# Reading a minibinder interface on a PaaI family thioesterase

The target is a PaaI family thioesterase from Mycobacteriales.

Target sequence: MTSNDVATIEISGGARTLHMEWDDPAIAVLGLLGLSREELLAQLRSGELAQPPLARLLNITLVDAEPGRMTLSLTPDERHVNFIGVIGGGIVATALDIAMWGAVHLSLEDKSMVSTITMNTTMVRRISPDQGPLRAIAHAVHVGRSTAAAEARLVDSADKLYATATASFARLGGDR

Starting minibinder: SDEEIEERLQKELKEILKRGRKLQKRYQKIKKLKKSKKRKKNKKYIKKQEKKLAKEIRDLLTDFHDWLDEALDFMN

Modelled complex:
């Protein structure tokens, strides 16, 4: 069944469905506000952290997280396909955005908030829906008093490059 | 001055985080109680606390989002 679904083009019938349930996203925001950085990291790594459904919706999962660095896995599938039959750039941008934001946020000891000011994403290679998992690898480049910056790249298991991104963030409510 | 506004925003965020900490602890206690063998014994308490938590979490998020709007405006 699985190999048939991947290899066969279905001209009639074979409609696809998606079944997904998620908790109220407010629970995830409560975790962001109420957990210490150490608790956030522990719950991220154990899989216990309540998260908003965005990543799950886009087939994005955590690989590793630490202060200043976050690696996510983006597994392409049919839900991501654009009009030319490849994974849409917005899907890639979302994976890189989440990774960069997480890398910066987890570097903040004072629990200040960061909000994306700008993001630039460069698509280097097309991604097919049967590509297999790609890693979004992000790191904080600079964390200053009022701004932060991050970089990320999307690679396959052989470290072949598919996209890059940079972002700048406003750091809000931080210590002087 | 910009420095006075920045300090107010910092203080306000710290209060929001403090409220968040207290609510997160209460949420975790209720979540654990719902998974425990004491669930039936505490059914009315759990339901009452969930209603209170939902309201308090909504109020906190409203205040956090208002704070975020203020902070973003100041950044501009």
């Amino acid at each position: 069944m699985t190999s048939n679904d991947v290899a066969t083009i279905e001209i009639s019938g074979g409609a696809r469905t998606l079944h997904m349930e998620w908790d109220d996203p407010a629970i995830a925001v409560l975790g962001l506000l109420g957990l210490s950085r150490e608790e956030l990291l522990a719950q991220l790594r154990s899989g216990e952290l309540a998260q908003p459904p965005l990543a799950r919706l886009l087939n994005i999962t955590l690989v590793d997280a630490e202060p200043g660095r976050m690696t996510l896995s983006l597994t392409p599938d049919e839900r991501h396909v654009n009009f030319i039959g490849v994974i849409g750039g917005g899907i890639v941008a979302t994976a890189l955005d989440i990774a960069m934001w997480g890398a910066v946020h987890l570097s903040l000891e004072d629990k200040s908030m960061v909000s994306t000011i700008t993001m630039n994403t460069t698509m280097v290679r097309r991604i097919s829906p049967d590509q297999g998992p790609l890693r979004a690898i992000a790191h904080a480049v600079h964390v200053g008093r009022s701004t932060a910056a991050a970089e990320a790249r999307l690679v396959d298991s052989a470290d072949k490059l598919y996209a890059t991104a940079t972002a700048s963030f406003a750091r809000l409510g931080g210590d002087r | 001055s910009d420095e006075e506004i920045e300090e107010r925003l910092q203080k306000e965020l710290k209060e929001i985080l403090k409220r968040g900490r207290k609510l997160q602890k209460r949420y975790q206690k209720i979540k654990k109680l719902k998974k425990s063998k004491k669930r039936k014994k505490n059914k009315k308490y759990i339901k009452k606390q969930e209603k209170k938590l939902a309201k308090e979490i909504r109020d906190l998020l409203t205040d956090f989002h208002d704070w975020l709007d203020e902070a973003l405006d100041f950044m501009n």

Nothing here is measured in a lab; every structure and every effect is a computer prediction.

## Around target L30 and L172

The first mutant is Y27I, in the binder's helix 1, where the tyrosine rests against target I27 and L30. It is predicted to associate far less readily than the parent sequence, the best design so far, and is dropped. Isoleucine reaches only target L30, and binder Q24 loses target G34. The shorter, branched side chain probably cannot cover the patch that the ring spans.

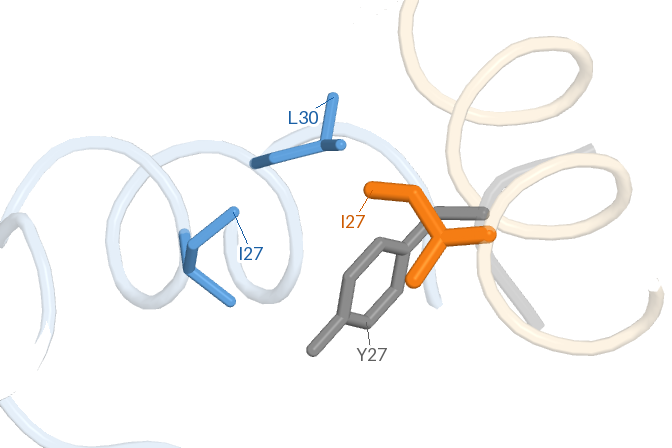
Y27I beside target I27 and L30, with the old side chain gray, the new one orange and target residues blue. Throughout, dashed lines are the polar contacts of just the one model drawn; the discussion ignores those that don't recur across predictions.

In helix 2, I57L replaces an isoleucine touching target L30. In silico, this should not appreciably alter affinity, so the parent stays. Leucine keeps L30 and adds target A26, but the two isomers seem to serve this hydrophobic spot equally well.

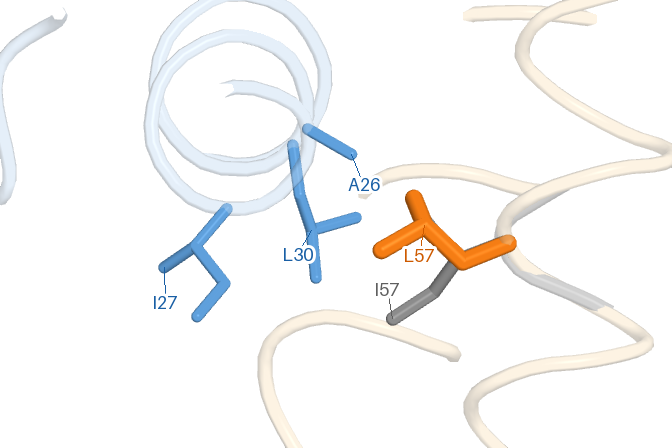
I57L with target A26, I27 and L30.

Farther along helix 2, A71S changes an alanine lying against target L172. Carrying it, the binder is expected to bind like the parent, and alanine is retained. Serine still meets L172, presumably because it is nearly as small, while binder L13 loses target M113.

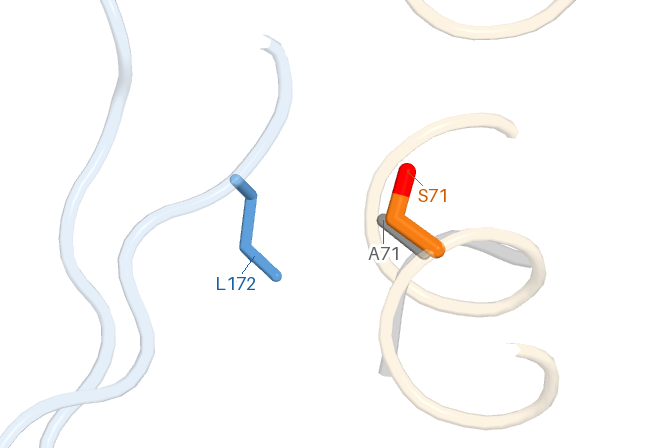
A71S beside target L172.

## Along helix 1 and the opposing target loops

E6P removes a glutamate that forms a salt bridge with target R145. When you put it into the binder, predicted affinity holds, and the parent is unchanged. Proline makes no steady contact, and binder Q10 and W67 lose target G174 and G173, respectively. However, binder E4 takes over the salt bridge and binder I5 reaches target L172, which may compensate.

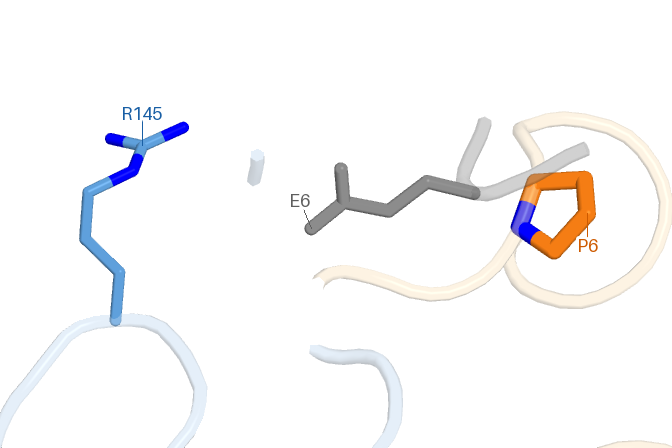
E6P near target R145.

The next mutant combines L9V, G20H and F64Y. L9 has no steady target contact, G20 grazes target L30, L33 and G34, and F64 sits against target V29, L33 and M113. Its modelled binding falls far below the parent's, and it is discarded. The model cannot place it reliably, so its contacts are unknown. Histidine might crowd the interface, or the tyrosine hydroxyl might be buried among nonpolar groups, but no single substitution can be blamed.

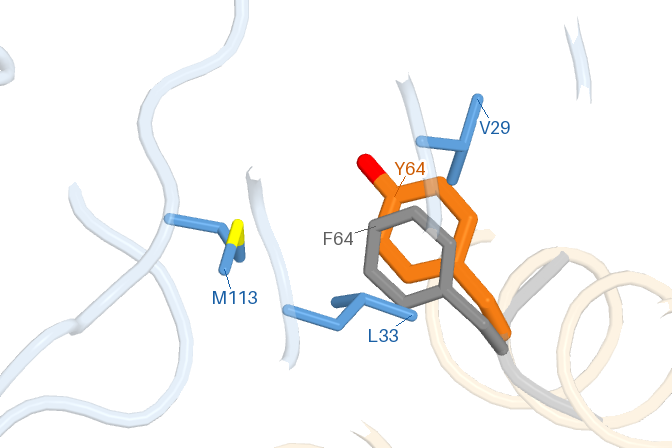
F64Y, with the variant laid onto the earlier design's pose, beside target V29, L33 and M113.

E6S, I16T and L17F come together. E6 pairs with target R145, I16 and L17 both touch target L33, and L17 also meets target K111. This mutant is predicted to associate less readily than the parent and is set aside. S6 has no steady partner, T16 keeps L33, and F17 adds target M113 to the leucine's contacts as binder L13 loses it. The ring may be competing with L13, or threonine may weaken the helix; the effects cannot be separated.

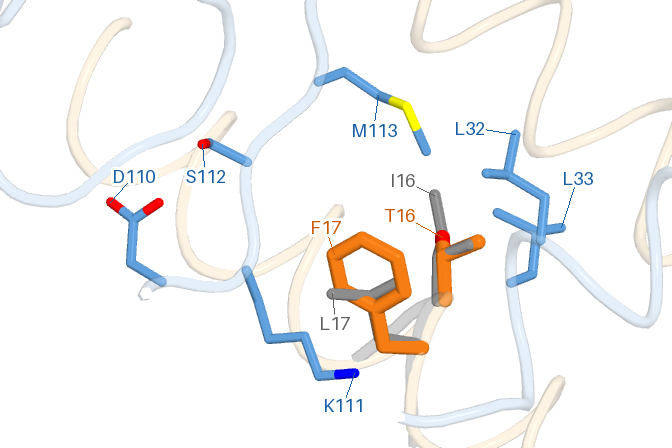
L17F and I16T with target L33, K111 and M113.

L23I alters a leucine that only brushes target L30. In silico, affinity should stay about level, so L23 remains. Isoleucine settles against L30 and binder E6 gains a salt bridge to target R176, yet neither apparently adds much.

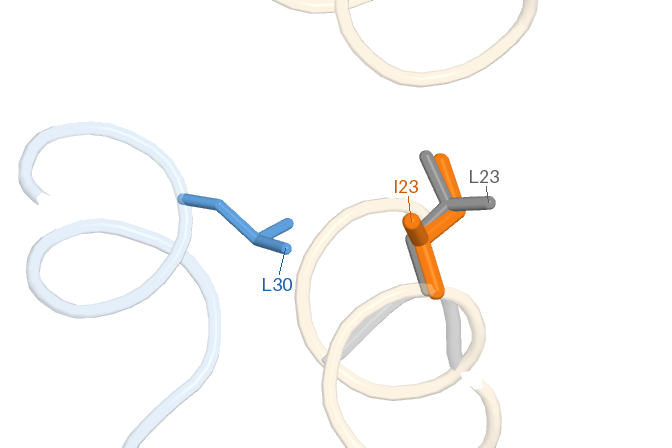
L23I beside target L30.

Next come E6Q, E7F and L23Y, replacing the partner of target R145, a glutamate with no steady contact, and that same leucine near target L30. With all three, the binder is expected to bind like the parent, which stays in place. Q6 and F7 hold no steady contacts, Y23 leans on L30, and binder Q10 packs against target D175. The R145 salt bridge looks dispensable, unless these gains mask its loss.

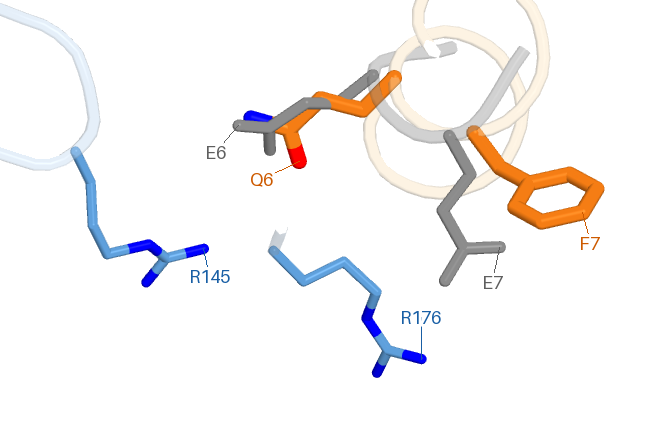
E6Q and E7F near target R145 and R176.

G20F puts a large ring where glycine skims target L30, L33 and G34. Predicted affinity falls, and the substitution is rejected. Phenylalanine contacts target V29, L30 and L33, but binder I16 and L60 lose L33, and binder F64 loses V29. The ring probably wedges into a space too tight for it, disturbing the surrounding packing.

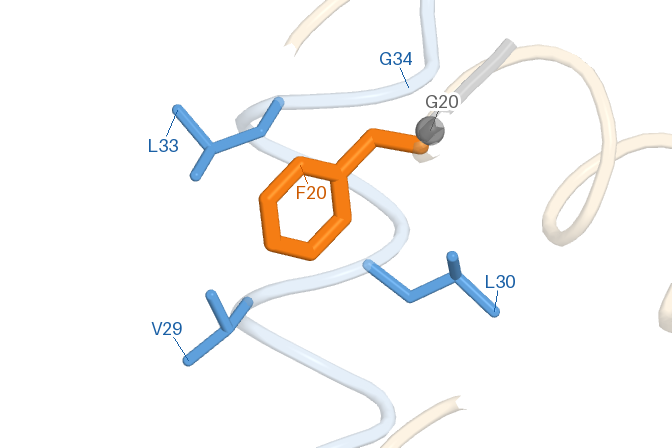
G20F among target V29, L30, L33 and G34.

L13Y replaces a leucine nestled against target M113 and G173. Its modelled binding outperforms the parent's, and it becomes the new parent sequence. Tyrosine keeps both contacts, adds target S112 and hydrogen-bonds to the backbone of target K111. Elsewhere, binder L17 loses K111 and binder E6 pairs with target R176. The likely advantage is a ring that covers nonpolar surface while its hydroxyl reaches a polar group in the loop.

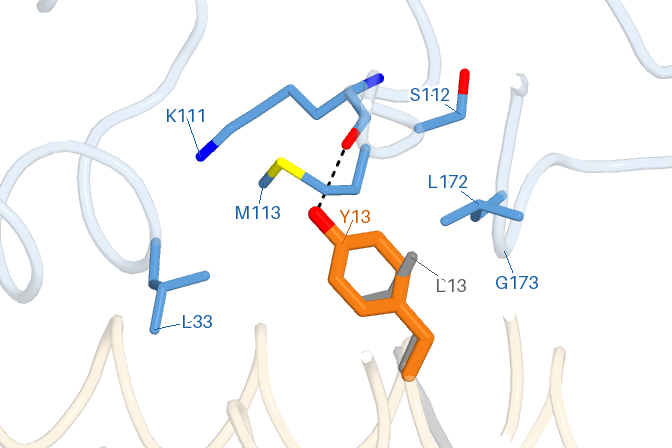
L13Y with target K111, S112, M113 and G173.

## The rim of the interface

In helix 2, R58Y replaces an arginine with no steady target contact. The mutant is predicted to associate about as readily as the parent and is not kept. Tyrosine hydrogen-bonds to target D24 and touches target A26, but contacts at an edge may gain little over contacts with water.

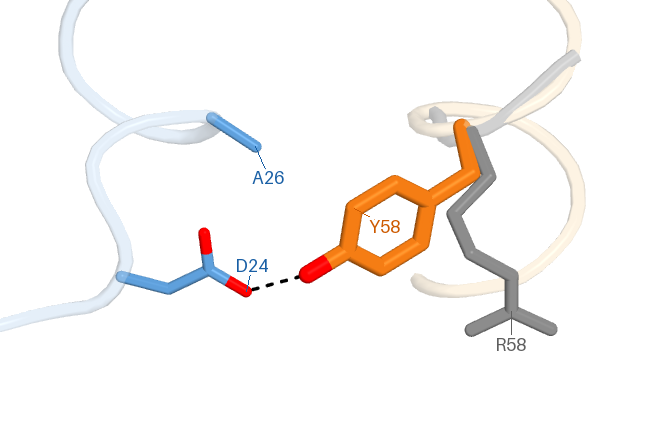
R58Y beside target D24 and A26.

E6W removes the glutamate now paired with target R176. In silico, it should make little difference to affinity, so E6 stays. Tryptophan lies against R176, binder Q10 hydrogen-bonds to target D175, and binder M75 shifts from target A170 to S146. Position 6 seems tolerant, perhaps because the target's tail is flexible.

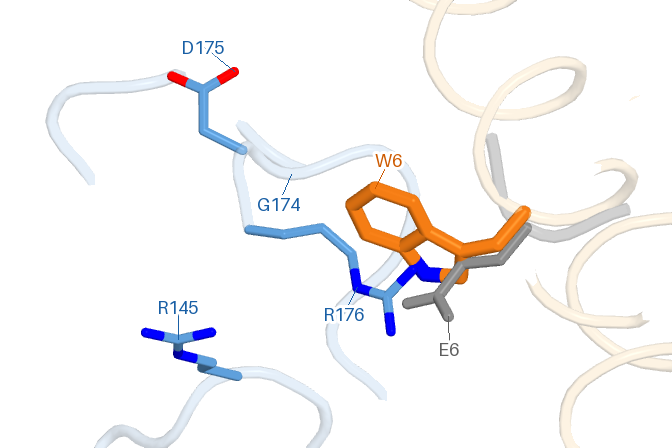
E6W near target R145, D175 and R176.

## The face around target L30 and L33

Y27F takes the hydroxyl off the ring that covers target I27 and L30. Carrying it, the binder is expected to bind like the parent, which keeps its tyrosine. Phenylalanine preserves both contacts. Set beside Y27I, this suggests that the ring matters here and the hydroxyl does not.

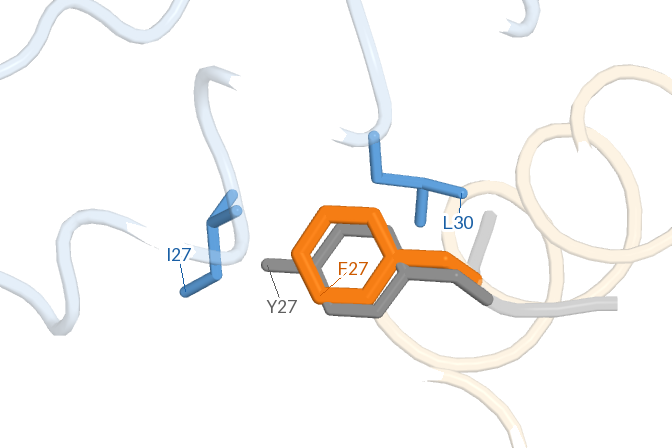
Y27F with target I27 and L30.

Y13F, L17R and R21Y arrive together. Y13 bonds to the target K111 backbone amid its packing contacts, L17 touches target L33, and R21 bonds to the target G34 backbone and pairs with target E39. Predicted affinity falls, so the parent stands. F13 packs as before without the hydrogen bond, Y21 merely grazes G34, and binder Q24 loses G34. R17 bonds to the backbone of target L33 and L35 but presses against the like-charged K111. Lost polar anchors and repulsion are both plausible causes, and neither is isolated.

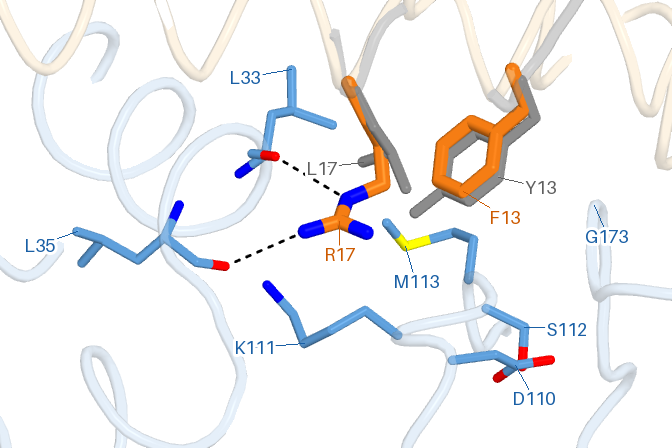
Y13F and L17R with target L33, L35, K111 and M113.

I16M changes an isoleucine resting on target L33. Its modelled binding parallels the parent's, and it is not adopted. Methionine finds no steady contact and binder Y27 slips off target L30. The contacts do not explain why this costs so little.

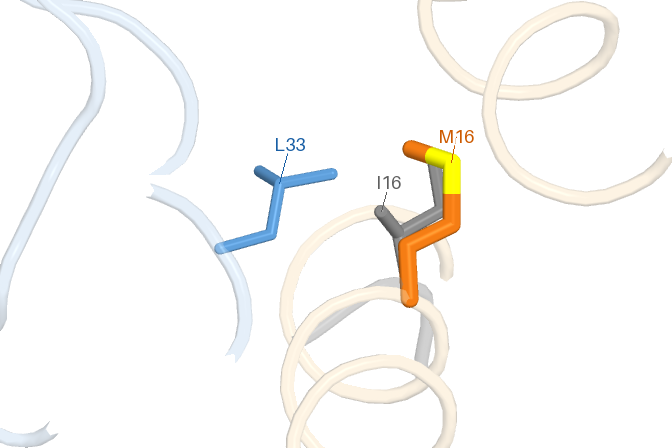
I16M near target L33.

G20A adds a methyl group where glycine lightly touches target L30 and G34. This mutant is predicted to associate as readily as the parent, so glycine stays. Alanine meets target L33, while binder I16 and L60 lose it. G20F shows those same losses, so its penalty more likely reflects bulk or the disturbance of binder F64.

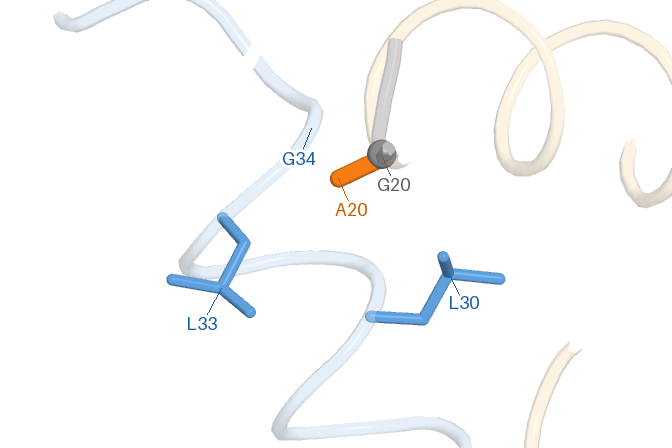
G20A with target L30, L33 and G34.

Q24F replaces a glutamine lying against target L30, G34 and L35. In silico, affinity should be essentially unchanged, and the parent is retained. Phenylalanine keeps L30 and L35 and trades G34 for target G31, so a ring seems to fit without adding much.

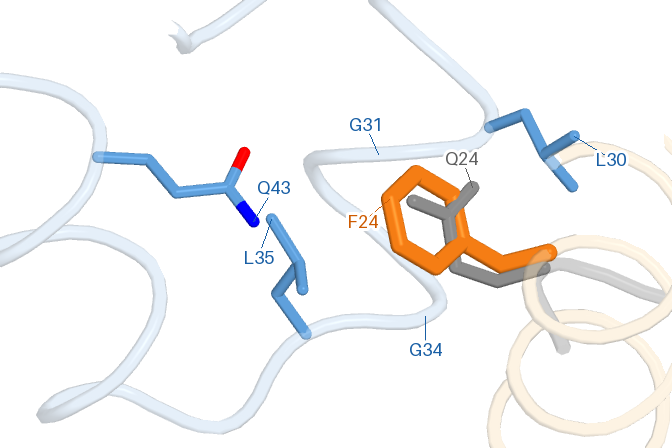
Q24F among target L30, G31, G34 and L35.

G20A, Q24Y and I57L are then combined. All three old residues lie by target L30, with G20 and Q24 also near target G34 and Q24 touching target L35. Carrying them, the binder is expected to bind better than the parent, and all three are kept. A20 meets target L33 and L57 adds target A26. Y24 packs like F24 but also hydrogen-bonds to target Q43. Binder I16 and L60 lose L33, and binder E6 loses target R176. Since G20A, Q24F and, on the earlier parent, I57L are each neutral alone, the new hydrogen bond is an attractive explanation. Q24Y is never tested alone, though, so the gain may need the combination.

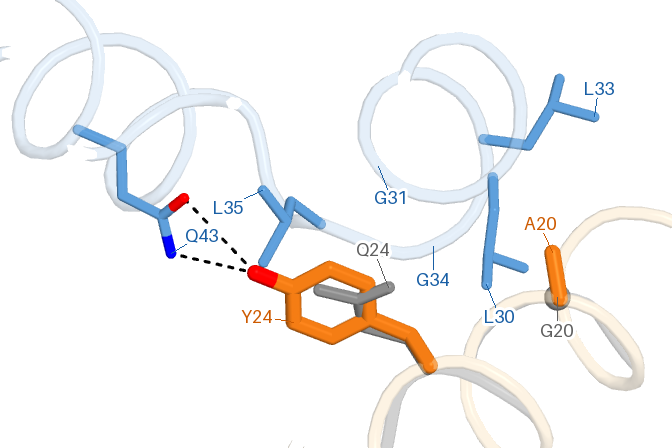
Q24Y and G20A with target L30, G31, L33, L35 and Q43.

## What the target asks of a binder

The best design carries L13Y, G20A, Q24Y and I57L. It has a confidently modelled interface and is predicted to bind better than the starting minibinder.

Final sequence: SDEEIEERLQKEYKEILKRARKLYKRYQKIKKLKKSKKRKKNKKYIKKQEKKLAKELRDLLTDFHDWLDEALDFMN

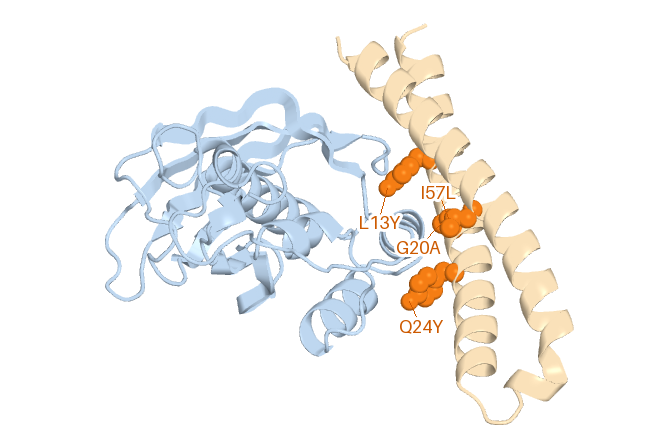
The whole final complex, with the target pale blue, the binder pale orange and side chains that differ from the start as orange spheres.

The predictions favor hydrophobic cover for the target's A26 to L33 stretch: an aromatic ring at binder position 27, leucine or isoleucine at 57, and glycine or alanine at 20. Binder L17, L61 and F64 complete that patch, while W67, A71, L72 and M75 cover the target strands around L172, though most of these are not tested individually.

Tyrosine is favored where its ring can pack and its hydroxyl finds a partner: at binder position 13, toward the target K111 backbone, and probably at 24, toward target Q43. Binder R21 is worth keeping for its links to target G34 and E39. Positions 6, 23 and 58 look permissive, and extra contacts there bring no clear predicted gain.

The predictions argue against bulk at binder position 20 and against losing the ring at 27. More tentatively, since the evidence comes from combined substitutions, avoid a positive charge beside target K111 and a hydroxyl on binder F64.